# A helical minibinder against the arginine decarboxylase AaxB

An isoleucine on a β-strand of AaxB, a bacterial pyruvoyl-dependent arginine decarboxylase, lies where both helices of this 66-residue minibinder meet the target. Nearby are a cluster of aromatic side chains and a few lysines.

Target sequence: MEKLQYSKLEHFTIVGGIGEGSTFLNAFDAALISANVGHYNLIKVSSILPPKAIQTEKVELPPGSILPIAYGYTYSAEKGQRITAAISVGIPEDPDNIGVIMEYSGDLDEDDAREFVVNMAREAMEKRGIKIKEILHKVVTTKVNERKACVFAGVALW

Starting binder: NPLTPEEKLVLQLIAAAEKEVQDFREEMEAAGAGGELLAEMEEMLEHFMNNLQVVQDRYAELRAQN

Backbone model:
């Protein structure tokens, strides 16, 4: 039995992965496996980190659980094309405030994608008047080879 | 029959999953895909629709228990 807690999404886990496959869905699935979330039913959620959320290294829900996750992904079959997914998390200094989660999907290189999502999170926190403790990030990028490829980056809430 | 906190959360997840499905439909239209690309994008759409069904089924279970 799945225990989606009563608005007690108390943990967050930053994940990312790269996958290849014979179809785009296979490549996407492989990216989820690489990110260690391929055994969950993912529901893409919007950009809010709950107050007092604790960062954990791994998602520790039973396989088949519904997993709320803010994420970006990019897939392509064009050999030589750069594909990138990136995520950032704005952590509030006062843990009673919310944080923000921002994502990027596209073809920016690692440095540009990192700067893009970090600046998005900073702006979102500043517009809310929330003091920033830190901004976490993860960037996943690759160049497409002989097979269809997908990159995935996300923040699981559990 | 007031909603429990879990039911309220699952309703939010249904709305989120509906948005993901709609966003992908718009991506498909913008791509103007045909042939093999369209078929592969339809596979991705079906994947997102299946996730929506999972949360809808969960909500129905919770309501039946409440």

That isoleucine is the target's I43. From the binder's first helix, L13 and A17 rest against it, while E20 lies along the target's K44 and hydrogen-bonds to its Y71. The second helix runs from E40, paired with the target's K148, past M44, H47 and F48 on the patch formed by the target's L25, F28 and Y73, to V54, V55 and R58 around the target's I66.

Every structure here is modelled, and every verdict on binding is a prediction drawn from that model rather than a measurement. Each trial makes replacements in the binder and is compared with the current lead, initially the starting design.

## A17I/E27Y/N51V/V54Q

With A17I/E27Y/N51V/V54Q, the design ranks far lower, and the model cannot place it reliably. Isoleucine adds bulk where A17 meets the target's I43, and valine cannot make N51's hydrogen bond to the target's L42 backbone. Glutamine puts a polar group by the target's I66, and tyrosine enlarges a residue that only grazed the target's Y75. No one replacement can be singled out.

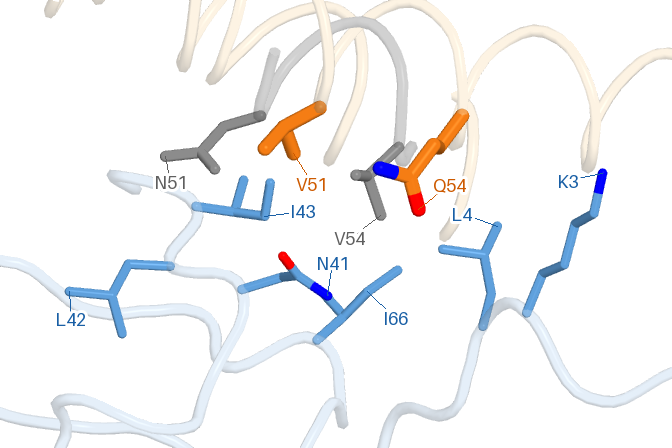
N51V and V54Q near the target's N41, L42, I43 and I66, with old side chains gray, new ones orange and target residues blue. Dashes in these pictures mark polar contacts in a single prediction; the text follows the consensus of the predictions, so the two can differ.

## V55N

V55N makes the design much less likely to bind, by the model, and leaves no dependable pose. Valine on the second helix bridges the target's I43 and I66. Asparagine is similar in size, so the likely problem is burying an amide between hydrocarbon side chains that offer it no hydrogen bonds.

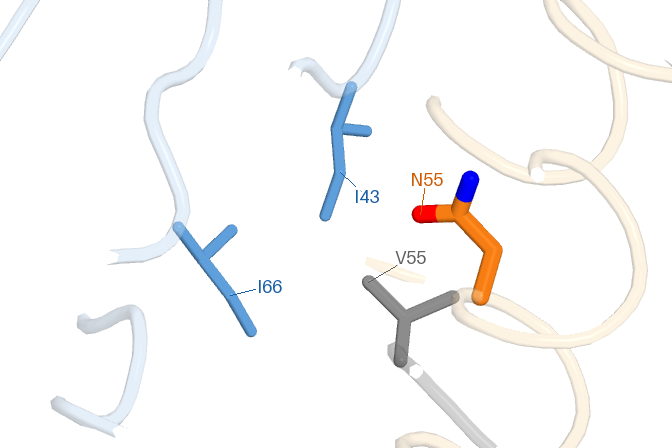
V55N beside the target's I43 and I66.

## E6Y/E20Y/E40T/V54L

Computed binding goes down steeply with E6Y/E20Y/E40T/V54L, and the placement becomes uncertain. Threonine cannot reproduce E40's salt bridge to the target's K148. The other replacements enlarge side chains already touching the target's Y6, K44 and I66, so lost charge and crowding are both plausible causes.

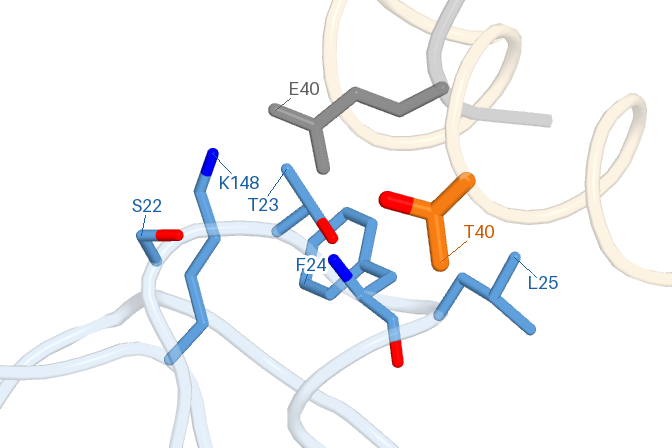
E40T, overlaid on the lead's pose, near the target's T23, F24 and K148.

## E20Q

E20Q improves the modelled interface and becomes the current lead. Like glutamate, glutamine lies against the target's K44 and hydrogen-bonds to its Y71, so the contacts do not explain the gain. A neutral amide may be cheaper to shield from water, although charge alone would favor glutamate beside a lysine.

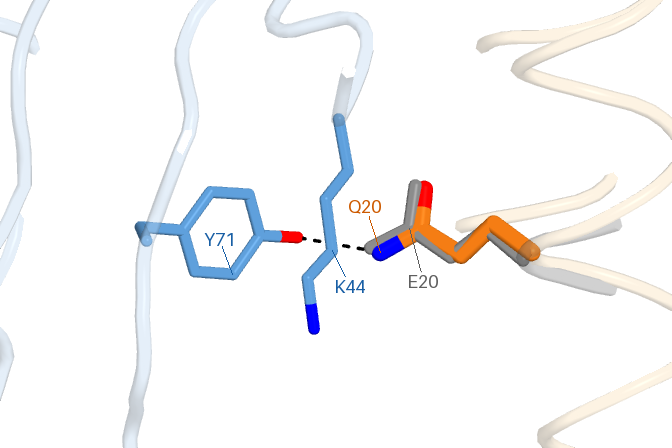
E20Q with the target's K44 and Y71.

## E40Y

The design carrying E40Y ranks much worse. Tyrosine finds the target's F24, L25 and Y75, but gives up the K148 salt bridge and the hydrogen bond to the F24 backbone. The binder's M44 and H47 also lose the target's L25. The ring apparently displaces useful packing while removing a polar anchor.

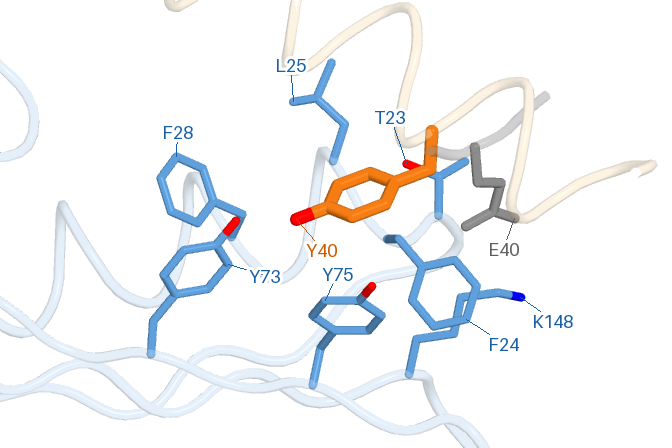
E40Y among the target's F24, L25, Y75 and K148.

## P5E/L9F/Q20E/E40D

P5E/L9F/Q20E/E40D leaves the ranking about level, so the lead stays. Glutamate at position 5 makes no lasting contact, while phenylalanine reaches the target's L4, Y6 and L9. The shorter aspartate keeps the K148 salt bridge but loses the backbone hydrogen bond. Restoring E20 changes no contacts there, and any cost may be offset by the other replacements.

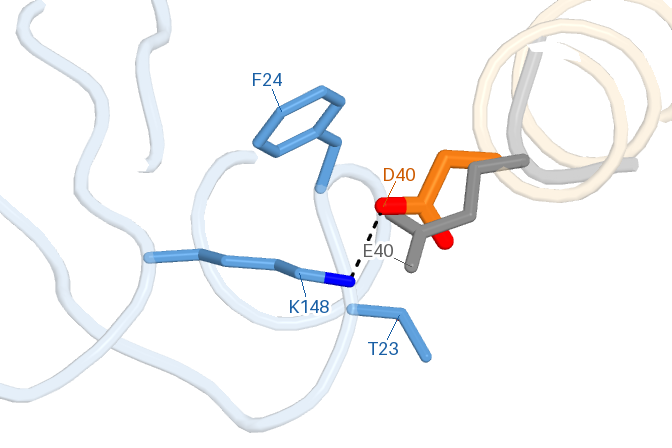
E40D beside the target's T23, F24 and K148.

## P5F/A17P/E36R/M44Q

The modelled interface deteriorates severely with P5F/A17P/E36R/M44Q, and no trustworthy pose emerges. Proline probably disrupts the first helix opposite the target's I43. Arginine puts a like charge where E36 paired with the target's K148, and glutamine brings polarity to its L25 and F28. These liabilities cannot be separated from one another or from the peripheral P5F.

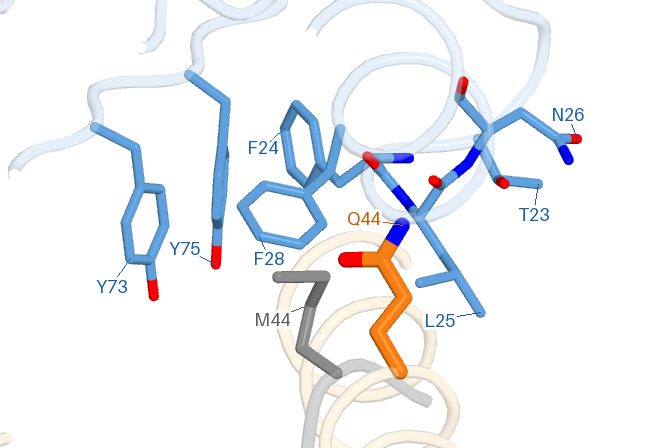
M44Q, overlaid on the lead's pose, near the target's L25, F28, Y73 and Y75.

## P5H/K8H/M41F/M44Y

P5H/K8H/M41F/M44Y ranks far below the lead, with no settled binding position. The binder's K8 had a salt bridge to the target's E2, which a mostly neutral histidine would struggle to keep. On the second helix, rigid rings replace flexible methionines near the target's L25, F28 and Y75. Crowding is plausible, but untested in isolation.

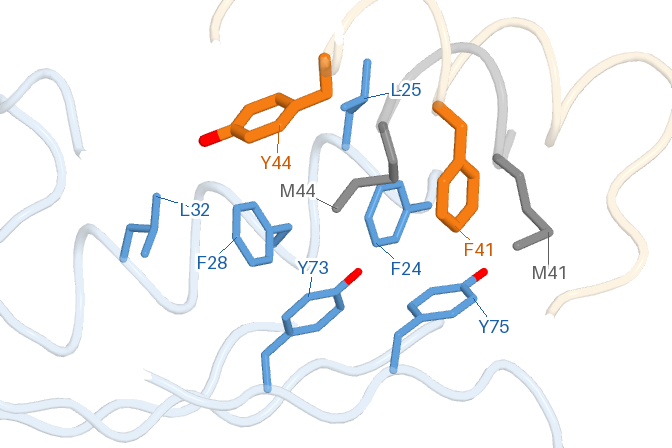
M44Y and M41F near the target's L25, F28, Y73 and Y75.

## L9F

On its own, L9F leaves computed binding essentially unchanged and is not kept. Leucine only brushed the target's K8 and L9, whereas phenylalanine rests against the target's Y6 and L9. The binder's V10 and R58 also gain contact with Y6. Extra packing on this loop seems to be worth little by itself.

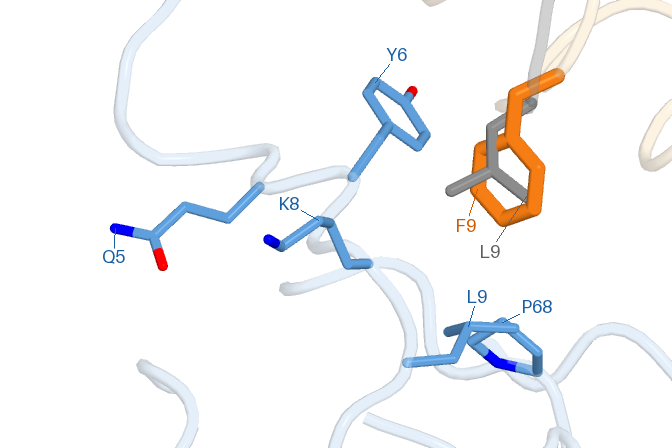
L9F near the target's Y6, K8, L9 and P68.

## K8F/L9I/F24L/F48S

With K8F/L9I/F24L/F48S, the design is far less likely to bind, by the model. Position 8 loses its salt bridge to the target's E2, and serine at 48 no longer reaches the target's Y73. Isoleucine picks up the target's Y6, while leucine at 24 only skims Y73. The lost ion pair and aromatic contact may both contribute.

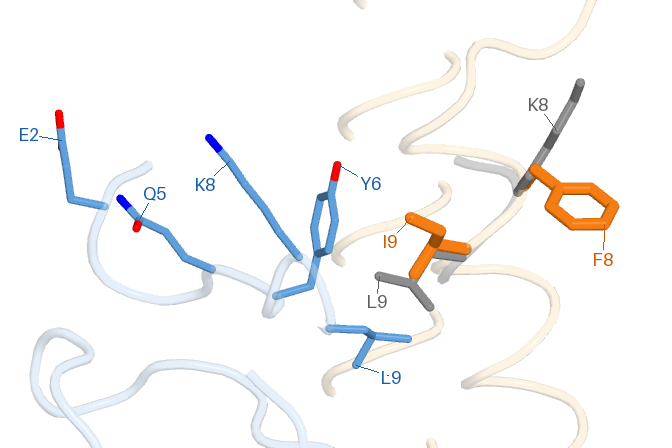
L9I and K8F near the target's E2, Y6, K8 and L9.

## E6P/L37I/E43R/V55K

E6P/L37I/E43R/V55K sends computed binding sharply down, and the model finds no convincing arrangement. Lysine brings a charge between the target's I43 and I66, where asparagine already fared badly. That is a reasonable suspect, but arginine also reverses the charge beside the target's L25, and the replacements at the lightly engaged positions 6 and 37 could affect the helices.

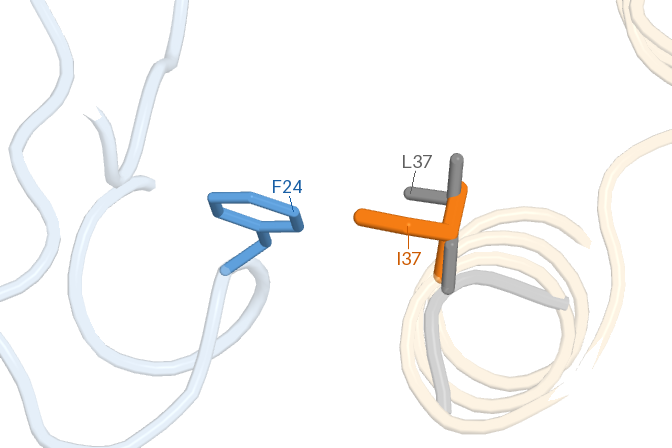
L37I, overlaid on the lead's pose, beside the target's F24.

## A17K

A17K alone ranks far worse and cannot be positioned with confidence. Alanine's methyl group sits directly against the target's I43. A long, charged lysine probably finds neither room nor enough water there. The earlier isoleucine and proline variants are consistent with a need for alanine, though both carried other replacements.

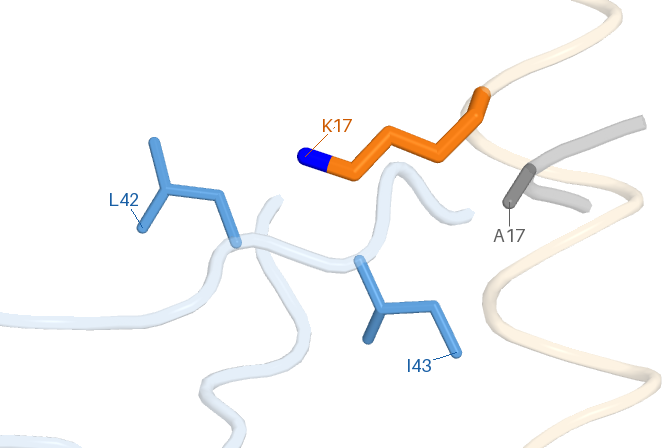
A17K beside the target's L42 and I43.

## E40D

The ranking barely moves with E40D, and the lead is unchanged. Aspartate keeps the salt bridge to the target's K148 and contact with its F24, but loses T23 and the backbone hydrogen bond. The binder's E43 now hydrogen-bonds to T23, and its M44 reaches the target's F24. Set against E40Y, this suggests that charge matters more than exact length.

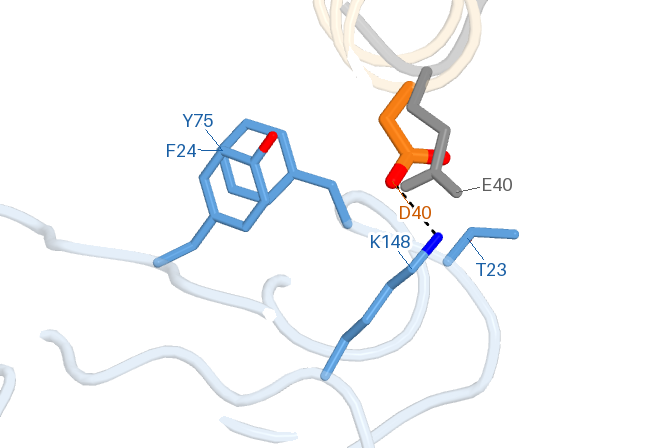
E40D with the target's T23, F24, Y75 and K148.

## Q12Y

Q12Y ranks about the same as the lead and is set aside. Glutamine had no persistent partner, whereas tyrosine extends from the first helix to lie against the target's V45 and hydrogen-bond to its S46. A ring with a hydroxyl suits that mixed loop surface, yet the new contacts bring no clear gain.

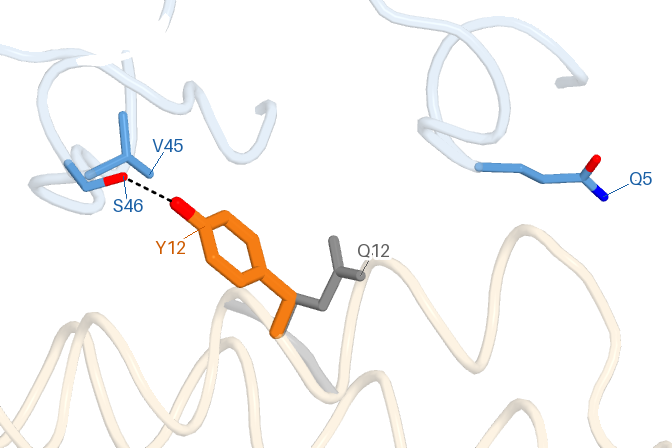
Q12Y near the target's V45 and S46.

## E36D/L37I/E40M/V55A

Under E36D/L37I/E40M/V55A, the modelled interface deteriorates greatly. Positions 36 and 40 both lose their salt bridges to the target's K148, although methionine touches its F24 and Y75. Isoleucine at 37 makes no lasting contact, alanine scarcely reaches the target's I43 and I66, and the binder's M44 loses the target's L25. The second helix appears to loosen at both ends.

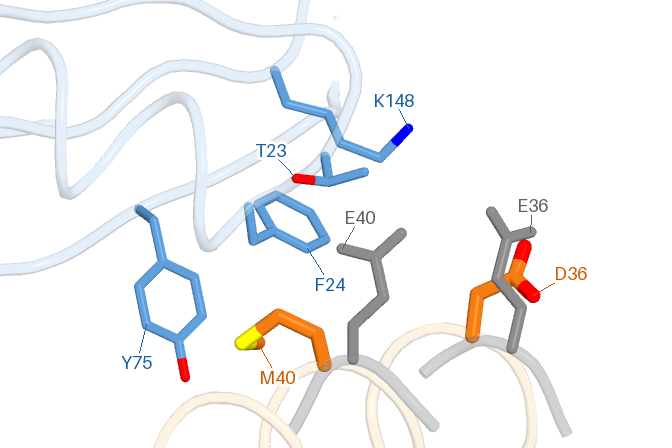
E40M and E36D near the target's F24, Y75 and K148.

## E6I/L13S/F48T/R58M

E6I/L13S/F48T/R58M ranks much lower, and its pose is unreliable. Small polar residues replace L13, which covered the target's I43 and P68, and F48, which met its Y73. That loss of hydrophobic surface is a likely cause, though methionine at 58, beside the target's I66, and isoleucine at the marginal position 6 cannot be cleared.

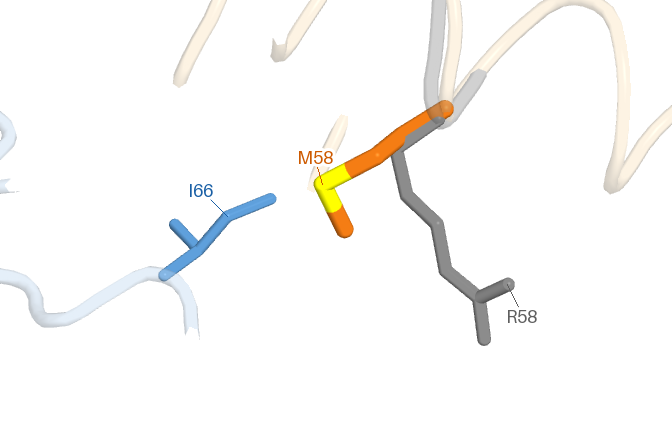
R58M, overlaid on the lead's pose, beside the target's I66.

## L9F/Q12Y/L37E/E40D

Computed binding goes up with L9F/Q12Y/L37E/E40D, which becomes the current lead. Phenylalanine now meets the target's L9 and P68, and tyrosine again engages its V45 and S46. Aspartate holds both the K148 salt bridge and the hydrogen bond to the target's F24 backbone. Glutamate at 37, like leucine before it, only grazes that F24.

Elsewhere, the binder's F24 settles against the target's Y75, while E43 and M44 gain the target's T23 and F24, respectively. L9F, Q12Y and E40D were each neutral alone, and L37E was never isolated. Small effects may add up, or the extra negative charge may help, so the credit belongs to the set.

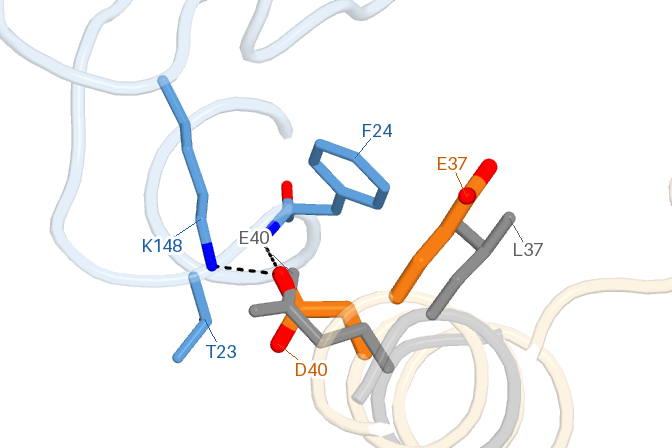
E40D and L37E near the target's T23, F24 and K148.

## L13G/F24Y/M44L/N51S

L13G/F24Y/M44L/N51S ranks far worse than the new lead. Glycine retains only a slight contact with the target's I43, and serine loses the hydrogen bond to its L42 backbone. Tyrosine gains a hydrogen bond to the target's Y75, and leucine still meets its L25 and F28. However, the binder's Y12 and D40 lose their hydrogen bonds and Q20 leaves the target's K44, suggesting that the whole binder shifts.

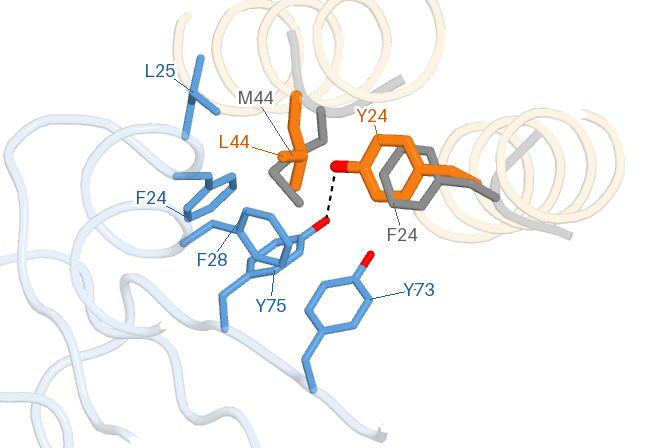
M44L and F24Y near the target's L25, F28, Y73 and Y75.

## The final design

The best design carries L9F/Q12Y/E20Q/L37E/E40D. It ranks higher than the start, and its interface is predicted with confidence.

Final binder: NPLTPEEKFVLYLIAAAEKQVQDFREEMEAAGAGGEELADMEEMLEHFMNNLQVVQDRYAELRAQN

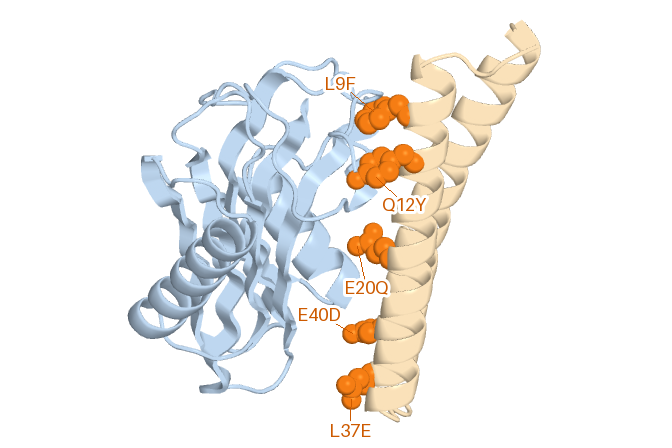
The final complex, with the target pale blue, the binder pale orange and side chains that differ from the start as orange spheres.

## What this target wants from a binder

The predictions favor a close, nonpolar fit around the target's I43 and I66, with a small alanine at binder position 17 and valine at 55. They also favor an acid at 40, either glutamate or aspartate, facing the target's K148. At 20, glutamine is preferred beside the target's K44 and Y71. Single replacements support each of these points.

Evidence from grouped replacements is less direct. It favors keeping the binder's hydrophobic L13 over the target's I43 and P68, M44 and F48 on the patch around L25, F28 and Y73, N51 at the L42 backbone, and E36 by K148. Aromatics at binder positions 9 and 12 suit the target's loops, but appear in an improved design only together with L37E/E40D.

The changes to avoid, by the model, are polar or charged groups against the target's isoleucines, shrinking the hydrophobic side chains that cover the site, and trading the acid at 40 for a bulky ring.